# Editing a minibinder against sulfiredoxin

The target was sulfiredoxin from Protostomia.

Target sequence: MSSSHTNNACSSSQSQSIHSASIDEIHNIPMKDINRPLPSVLDENKVQSLIETIQTMESDRIPPIDVLWYEAPNSGNNYFFAMGGCHRWEAHKRLNSDTIRAKLVRTTLNDLKIYFGSSLPNLK

Starting binder sequence: GAEEALEIFNSLSPEDQAEVLREIAEFRAERGITGELTKLDYLIMASYLADNYDEAFAKLWRERNQ

Here is the predicted structure of the unmutated complex.
């Protein structure tokens, strides 16, 4: 298995809605709002299998990806980062999906710096 | 998230568990991350499991969330 890595203001949700949502609640997040700073290693057979699954199954049969949610304390801006789920991401991207199912996990700037390093954009 | 990932990990064969741990170690080594595993490492494990054991993970995920 050659895998890796597996190495915000939200248009579909208001900041207040996201803030009050259960951490176990599944969200449909616009893919354009999710940052993926790390490169991915893809198995084409897995991507094709997921494309077929998405096209033939209801959305609740595909596990949501985990998305890190950082709310900047001064601005109140929300930032979303994915560091895994690359095959599900790529399958949705090839299907031109607008959204992807995600579970949000609160994070801190320090954690983001540890795992993304120089790949982390400047967050306001 | 992390609890789900650990539960799935514990259900894998020893060979599959070793493969998952090796992939996590490689990810951390590439980035110079050291020390004990953190919450983010378990989230990487969950993502790896979902991407690499997708049929089994999806069935277990549906069973846990129905």
């Amino acid at each position: 298995m050659s895998s890796s890595h597996t190495n915000n203001a939200c248009s579909s949700s208001q900041s207040q809605s996201i803030h009050s949502a259960s951490i176990d609640e599944i969200h449909n997040i616009p893919m354009k709002d999710i940052n993926r700073p790390l490169p991915s290693v893809l198995d084409e057979n897995k991507v094709q299998s997921l494309i077929e699954t998405i096209q033939t199954m209801e959305s609740d049969r595909i596990p949501p990806i985990d998305v890190l949610w950082y709310e900047a304390p001064n601005s109140g801006n929300n930032y979303f980062f994915a560091m895994g789920g690359c095959h599900r991401w790529e399958a949705h991207k090839r299907l031109n999906s607008d959204t992807i199912r995600a579970k949000l996990v609160r994070t801190t700037l320090n954690d983001l710096k540890i795992y993304f390093g120089s790949s982390l954009p400047n967050l306001k | 998230g992390a609890e789900e990932a650990l539960e799935i990990f514990n259900s894998l064969s020893p060979e599959d568990q070793a493969e998952v741990l090796r992939e996590i170690a490689e990810f951390r080594a590439e980035r110079g991350i050291t020390g004990e595993l953190t919450k983010l490492d378990y989230l990487i494990m969950a993502s790896y499991l979902a991407d690499n054991y997708d049929e089994a993970f999806a069935k277990l995920w549906r069973e846990r969330n129905q």

Every structure and binding outcome here came from prediction, and none was measured.

## Round 1

Asn52Trp changed a residue in the binder's third helix whose backbone hydrogen-bonded to target Lys46. Where this edit was made, predicted affinity slipped, and the starting design remained the incumbent. The variant could not be placed reliably on the target. Tryptophan may have been too bulky, but there were no trustworthy contacts to show it.

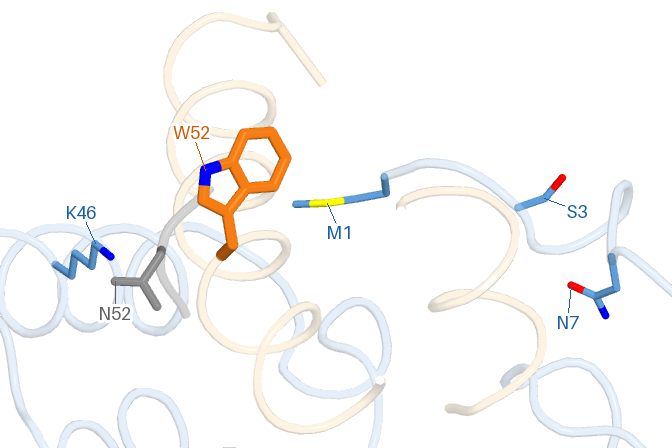
Asn52Trp near target Met1, Ser3, Asn7 and Lys46, with the old side chain gray, the new one orange and target residues blue. In every panel, a dashed line is a polar contact in that particular model; the text goes by what most predictions agree on, which may be fewer bonds.

## Round 2

Arg62Val replaced a helix 4 arginine that lay against target Arg61, despite their like charges, and hydrogen-bonded to its backbone. The outcome for predicted engagement was essentially no change, so the incumbent stayed. The variant's binding geometry was uncertain, leaving the tie unexplained.

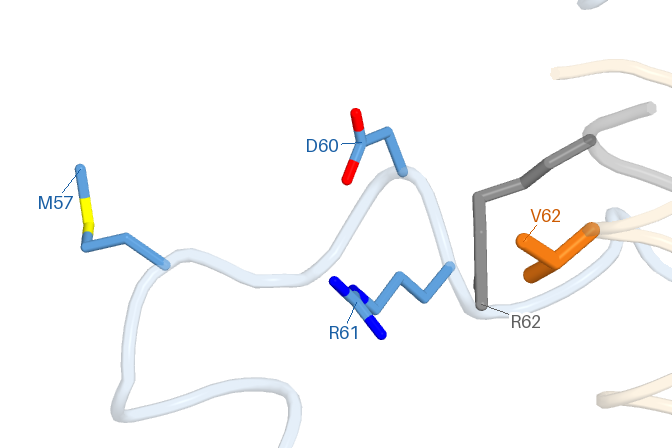
Arg62Val beside target Met57, Asp60 and Arg61.

## Round 3

Glu30Leu, Ile33Val and Ala50Leu came together. On the binder, Glu30 had no consistent partner, the loop residue Ile33 rested on target Tyr115, and Ala50 grazed target Arg88. Introducing all three gave a decline in predicted binding, and they were dropped. No dependable complex emerged, and the loss could not be assigned to any one edit.

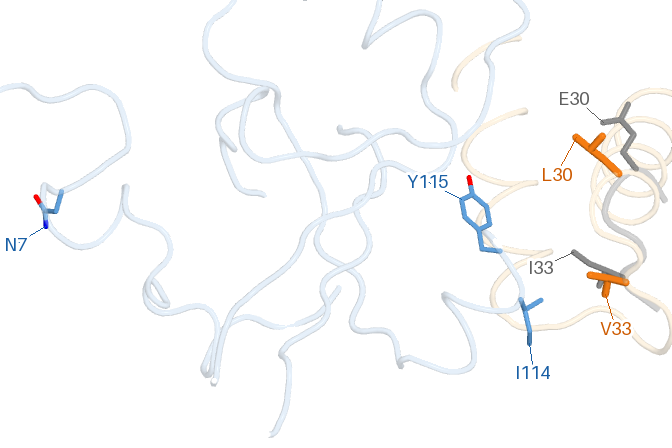
Ile33Val and Glu30Leu with target Asn7, Ile114 and Tyr115.

## Round 4

Arg31Tyr altered a helix 2 residue that only brushed target Leu38 and Tyr115. With tyrosine in place, the binder was predicted to bind worse, and arginine was retained. The variant's placement was too uncertain to reveal why, but light contact evidently did not make the position free to change.

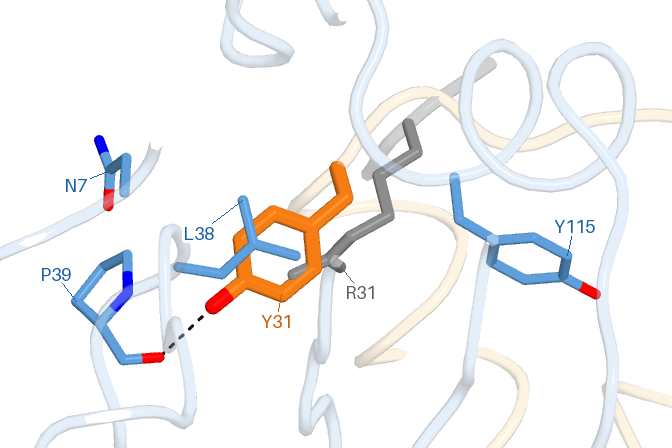
Arg31Tyr with target Asn7, Leu38, Pro39 and Tyr115.

## Round 5

Val20Ala trimmed a helix 2 side chain that made no regular contact with the target. The modelled interaction was about as strong as before, and the edit was not kept. Alanine also stayed off the interface, which probably explained the tolerance, although the binder shifted and its Asn52 picked up a hydrogen bond to target Lys46.

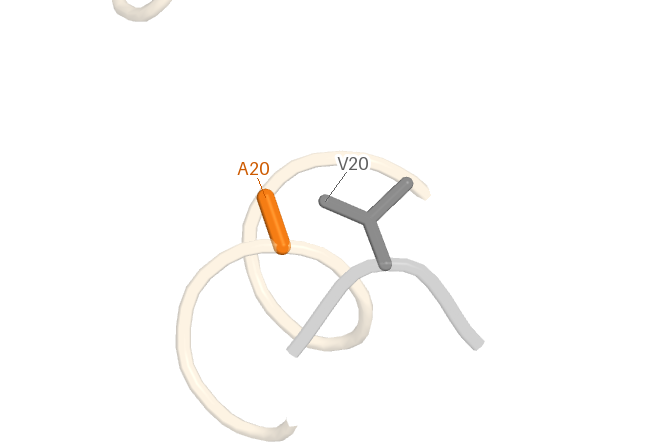
Val20Ala, with no target residue near enough to draw.

## Round 6

Leu43Val shortened a helix 3 residue that sat against target Asp66 and Val105. For this binder, the edit helped predicted binding, and the variant became the incumbent.

The binder resettled, with valine touching target Met83 and Val105. Binder Leu40 also reached Met83, while binder Arg62 lost its hydrogen bond to the backbone of target Arg61. The smaller side chain may have let the helix sit more comfortably on this largely hydrophobic surface.

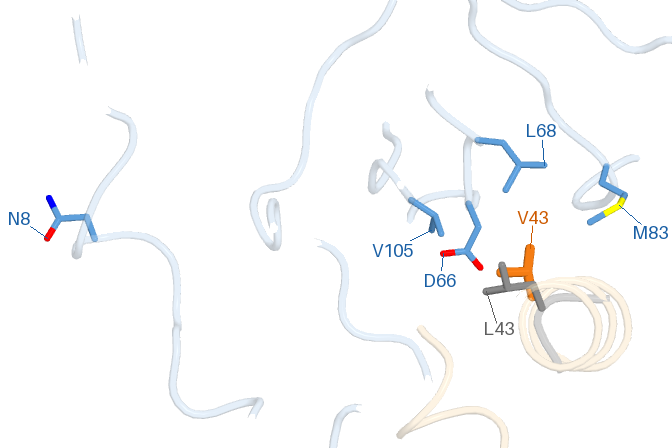
Leu43Val among target Asp66, Leu68, Met83 and Val105.

## Round 7

Asp54Glu lengthened an acidic helix 4 residue that had no stable target contact. Where glutamate was substituted, computed affinity climbed, and the edit joined Leu43Val in the incumbent.

The new side chain only skimmed target Leu50. Meanwhile, binder Leu40 and Val43 lost contact with target Met83, and binder Trp61 with target Ile26. These changes did not account for the gain.

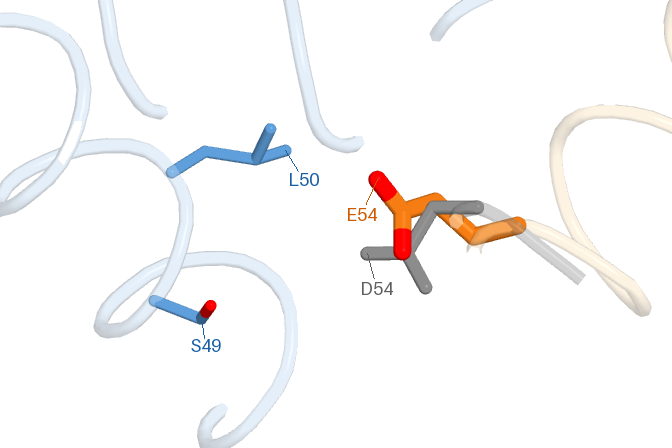
Asp54Glu near target Ser49 and Leu50.

## Round 8

Asp51Leu removed a well-connected carboxylate from helix 3. The aspartate formed a salt bridge with target Arg88, lay against target Gly85 and Cys86, and hydrogen-bonded to the Gly85 backbone, while its own backbone bonded to target Lys46.

The outcome for predicted engagement was a large loss, and the edit was discarded. No reliable binding arrangement remained. Leucine's side chain can form neither hydrogen bonds nor salt bridges, so it probably left this polar site unsatisfied.

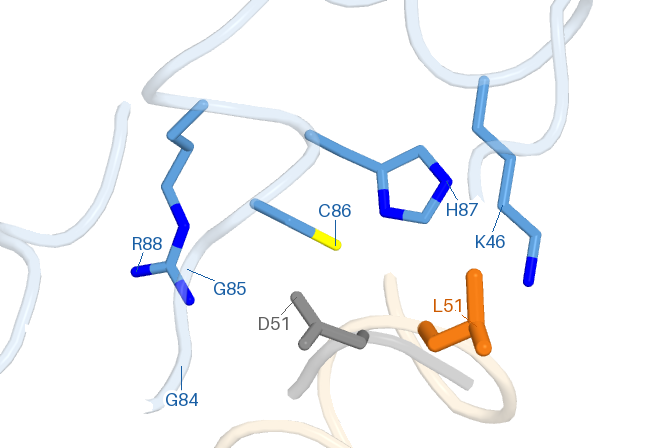
Asp51Leu with target Lys46 and the stretch from Gly84 to Arg88.

## Round 9

Trp61Val took away a helix 4 indole that covered target Arg61, Pro63 and Pro64. Introducing valine brought a decline in computed binding, so tryptophan stayed.

Valine made no lasting target contact. Binder Ala58 also came off target Pro63, and binder Asp51 off target Gly85. New contacts elsewhere, including a salt bridge from binder Glu4 to target Lys103, apparently could not replace a broad aromatic face lying on the proline rings.

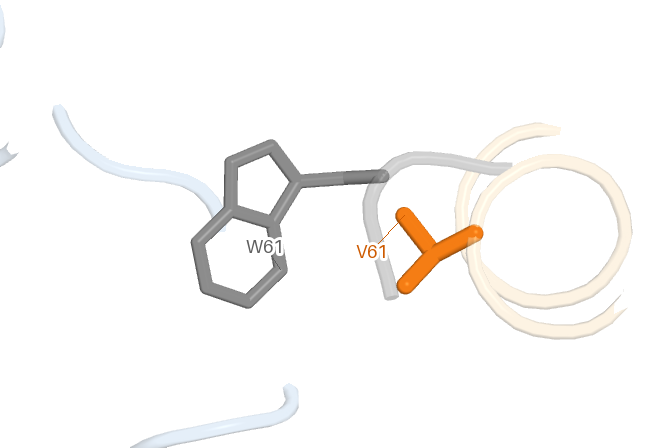
Trp61Val, with the old binder laid onto the new pose and no target residue close enough to draw.

## Round 10

Arg62Leu returned to the binder arginine, which in this incumbent touched target Arg61 and again hydrogen-bonded to its backbone. With leucine in place, the binder was expected to bind worse, and the incumbent held.

Leucine still touched Arg61 but made no hydrogen bond. Binder Trp61 lost contact with that residue, and binder Lys39 with target Val105. In this background, the bond seemed worth more than relief from the neighboring positive charges.

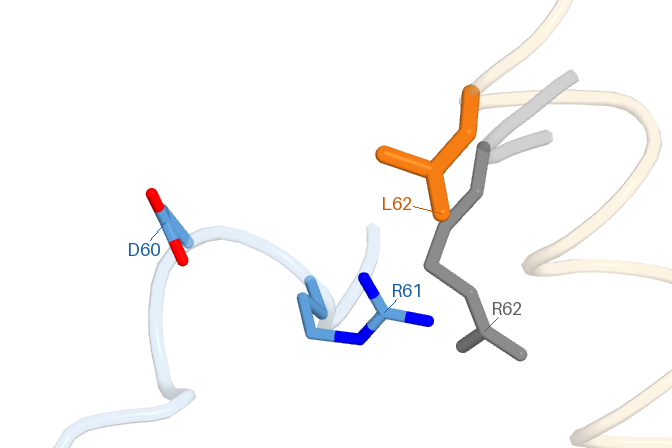
Arg62Leu beside target Asp60 and Arg61.

## Round 11

Arg62Ile put a beta-branched side chain in place of the same arginine, with its packing and hydrogen bond at target Arg61. The modelled interaction was undermined by this edit, which was set aside.

Isoleucine kept the packing and lost the bond, with no changes elsewhere. That supported a role for the hydrogen bond, although valine's tie on the starting design suggested that its value depended on the background.

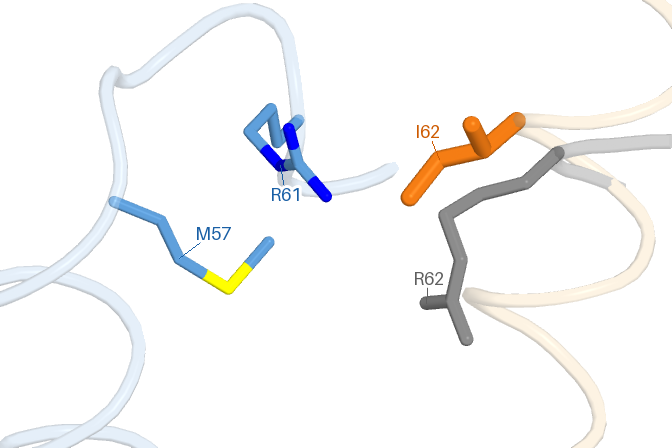
Arg62Ile beside target Met57 and Arg61.

## Round 12

Ala58Ser added a hydroxyl to a small helix 4 residue resting on target Pro63. For this binder, the edit was roughly neutral in predicted binding and was not adopted. Serine touched the same proline, and its hydroxyl apparently found nothing useful to do.

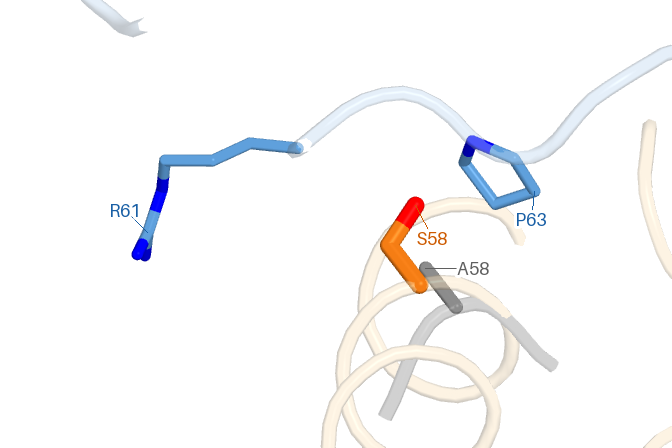
Ala58Ser near target Arg61 and Pro63.

## Round 13

Ala58Phe placed an aromatic ring at that position, where alanine touched only target Pro63. Where this edit was made, predicted affinity rose, and phenylalanine was carried forward with Leu43Val and Asp54Glu.

The ring kept Pro63 and reached target Leu50, Ile62 and Arg88, probably filling a mostly nonpolar hollow that alanine and serine left empty. Elsewhere, binder Asp51 moved its packing from target Gly85 to Gly84, and binder Lys39 left target Val105.

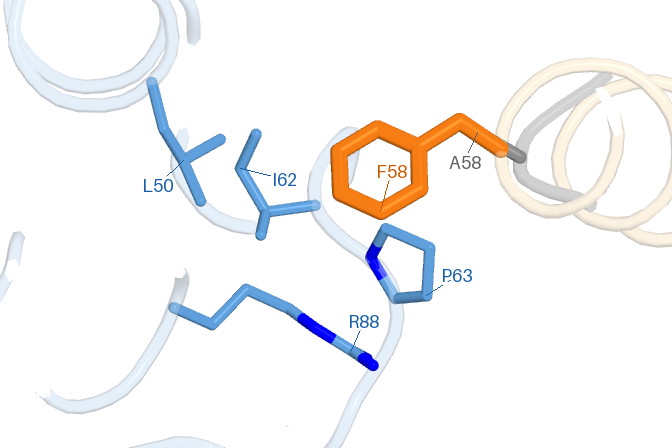
Ala58Phe among target Leu50, Ile62, Pro63 and Arg88.

## Round 14

Asp41Phe replaced a helix 3 aspartate that both leaned on target Tyr115 and hydrogen-bonded to it. The outcome for computed engagement was a severe loss, leaving the incumbent unchanged.

Phenylalanine held Tyr115 only by a hydrogen bond from its own backbone. Binder Ile33 lost its packing on that tyrosine, and binder Thr38 its hydrogen bond to it. The compact carboxylate had likely helped organize a cradle for Tyr115 that a bulky ring could not maintain.

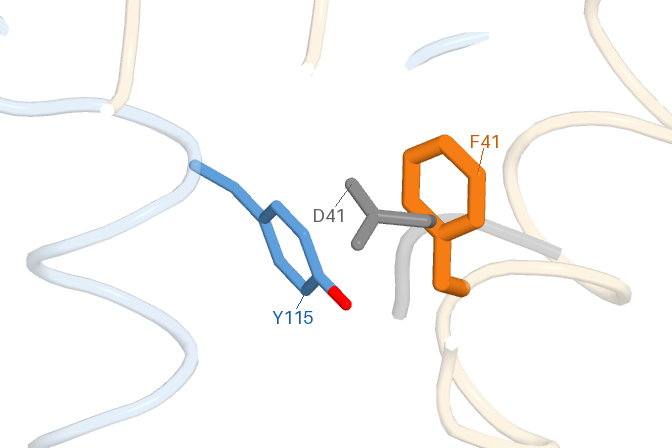
Asp41Phe beside target Tyr115.

## Round 15

Phe58Trp enlarged the binder ring seated among target Leu50, Ile62, Pro63 and Arg88. Introducing tryptophan produced a decline in predicted binding, and phenylalanine was kept.

The indole gained target Thr53 but gave up Arg88, and binder Asp51 lost target Gly84. Binder Lys39 and Val43 picked up packing on target Val105, to no net benefit. The hollow seemed to select for shape as well as bulk.

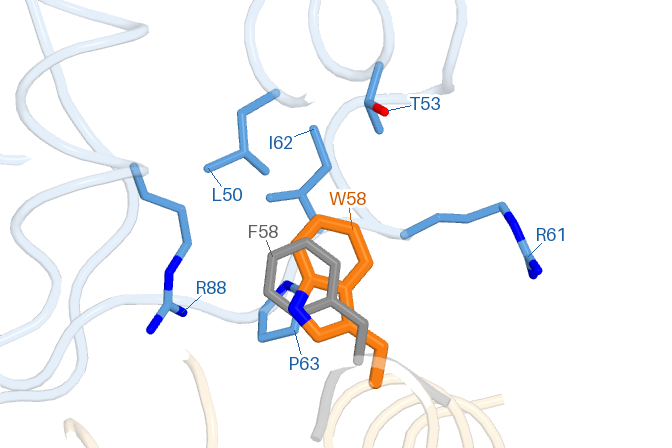
Phe58Trp with target Leu50, Thr53, Ile62, Pro63 and Arg88.

## Round 16

Ile33His changed the binder loop residue lying across target Ile114 and Tyr115. With histidine in place, the binder was predicted to bind far worse, and the edit was rejected.

Histidine touched both residues and even hydrogen-bonded to the Ile114 backbone, while binder Lys39 lost its bond to the backbone of target Arg106. Stripping water from a polar imidazole against this greasy patch may have cost more than the new bond returned.

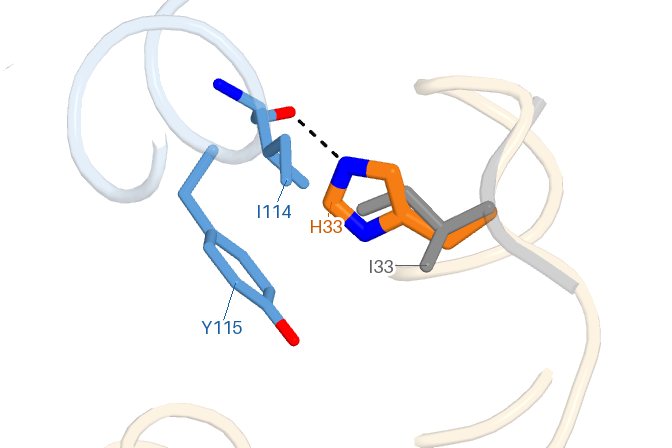
Ile33His beside target Ile114 and Tyr115.

## Round 17

Ile44Ser put a small polar residue where helix 3 pressed against target Met83 and Tyr115. Due to this edit, the modelled interaction was badly undermined, and the incumbent stood.

Serine scarcely reached Met83 and lost Tyr115, probably leaving a gap in the hydrophobic interface. New packing of binder Val43 on target Asp66 and binder Glu54 on target Leu50 did not make up the loss.

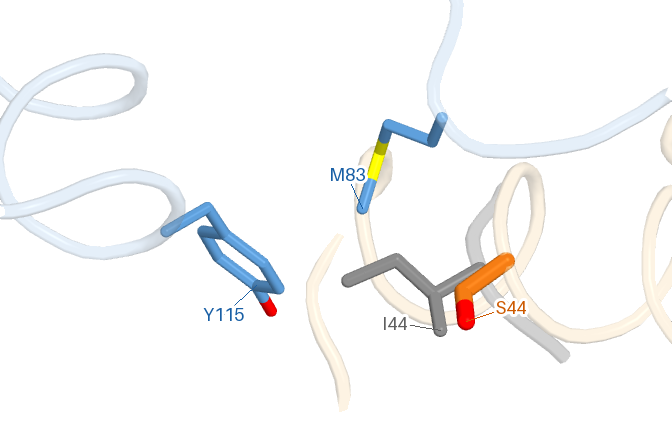
Ile44Ser with target Met83 and Tyr115.

## Round 18

Thr38Ile, Ile44Leu and Asp51Tyr were made together. In the binder's loop, Thr38 hydrogen-bonded to target Tyr115. In helix 3, Ile44 touched target Met83 and Tyr115, while Asp51 lay against target Gly84 and Cys86 and bonded to the Gly85 backbone. For this binder, the combination helped predicted binding, and all three edits entered the incumbent.

Ile38 packed against target Asp111 and Tyr115, and Leu44 kept only Tyr115. Tyr51 lay on target Cys86 and His87 and hydrogen-bonded to the backbone of target Val41. The backbones of binder Leu40 and Asp41 also gained bonds to Tyr115, and binder Val43 reached target Leu68.

Unlike leucine at position 51, tyrosine offered a hydrogen-bonding tip as well as packing surface, which may explain why it was accommodated. No single edit could be credited, however.

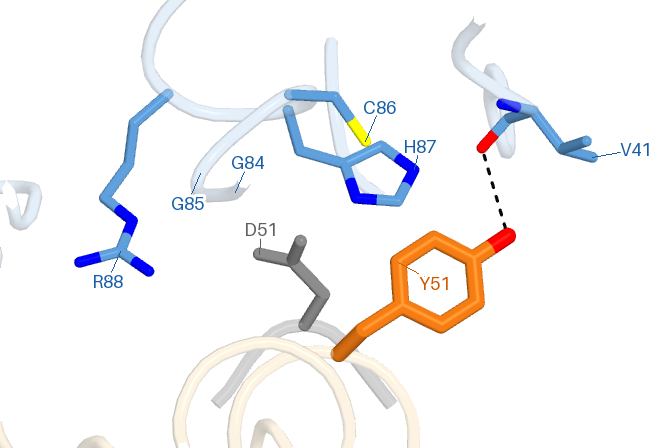
Asp51Tyr with target Val41 and the stretch from Gly84 to Arg88.

## Round 19

Lys39Arg, Tyr51Asp and Leu60Ala were combined. Binder Lys39 hydrogen-bonded to the backbone of target Arg106, Tyr51 engaged target Val41, Cys86 and His87, and binder Leu60 had no persistent target contact. Where these edits were made, predicted affinity fell sharply, and none was kept.

Arg39 preserved the bond and added target Val105, and Ala60 stayed off the interface. Asp51 made only a bond from its backbone to target Lys46. Binder Leu40 and Asp41 lost their backbone bonds to target Tyr115, although binder Arg28 gained a bond to it. Losing the Tyr51 contacts was a plausible cause, but the other two edits could not be excluded.

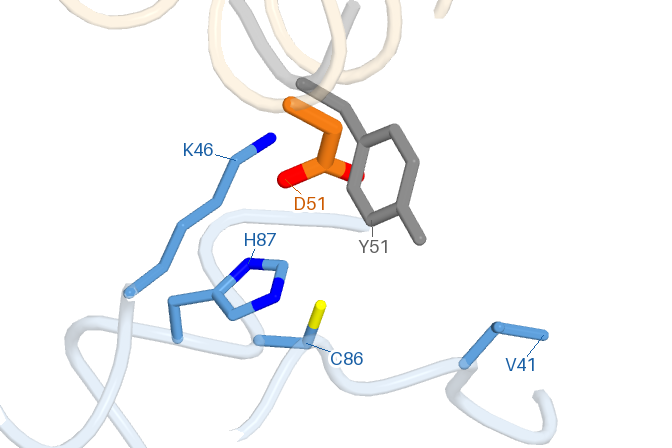
Tyr51Asp with target Val41, Lys46, Cys86 and His87.

## The final design

The round 18 design was the best overall, with a confidently modelled interface and far better predicted binding than the start. It carried Thr38Ile, Leu43Val, Ile44Leu, Asp51Tyr, Asp54Glu and Ala58Phe.

Final sequence: GAEEALEIFNSLSPEDQAEVLREIAEFRAERGITGELIKLDYVLMASYLAYNYEEAFFKLWRERNQ

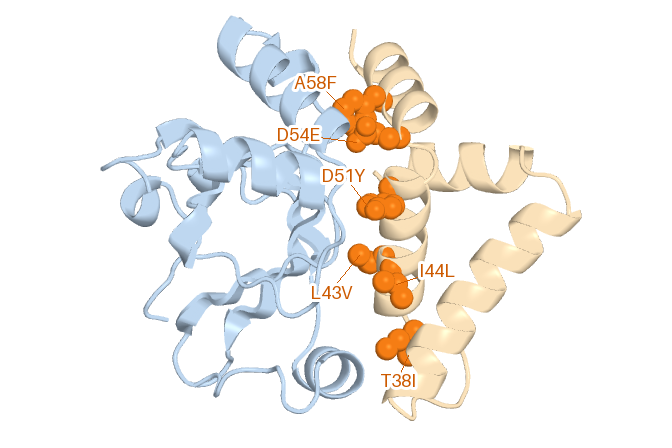
The final complex, with the target pale blue, the binder pale orange and side chains that differ from the start as orange spheres.

## What this target wanted

The predictions favored a close enclosure of target Tyr115. Binder Phe27, Ile33, Ile38, Leu40 and Leu44 supplied hydrophobic walls, with hydrogen bonds from Arg31, Asp41 and the Leu40 backbone. Nearby, a compact valine at binder position 43 suited target Leu68 and Met83, and binder Lys39 bonded to the backbone of target Arg106.

At binder position 51, they favored a side chain able to hydrogen-bond: aspartate, or tyrosine alongside Ile38 and Leu44. Along helix 4, they favored aromatic cover for target Pro63 and its neighbors, provided by Phe57, Phe58 and Trp61. Arginine was preferred at position 62 in the later designs despite the adjacent like charge, and glutamate beat aspartate at 54 for no clear structural reason.

The predictions argued most strongly against histidine at binder position 33, serine at 44, phenylalanine at 41 and leucine at 51, edits that put polar groups on hydrophobic patches or removed side-chain hydrogen bonds. They also disfavored tyrosine at 31, tryptophan at 52, shrinking Trp61 to valine, and enlarging Phe58 to tryptophan.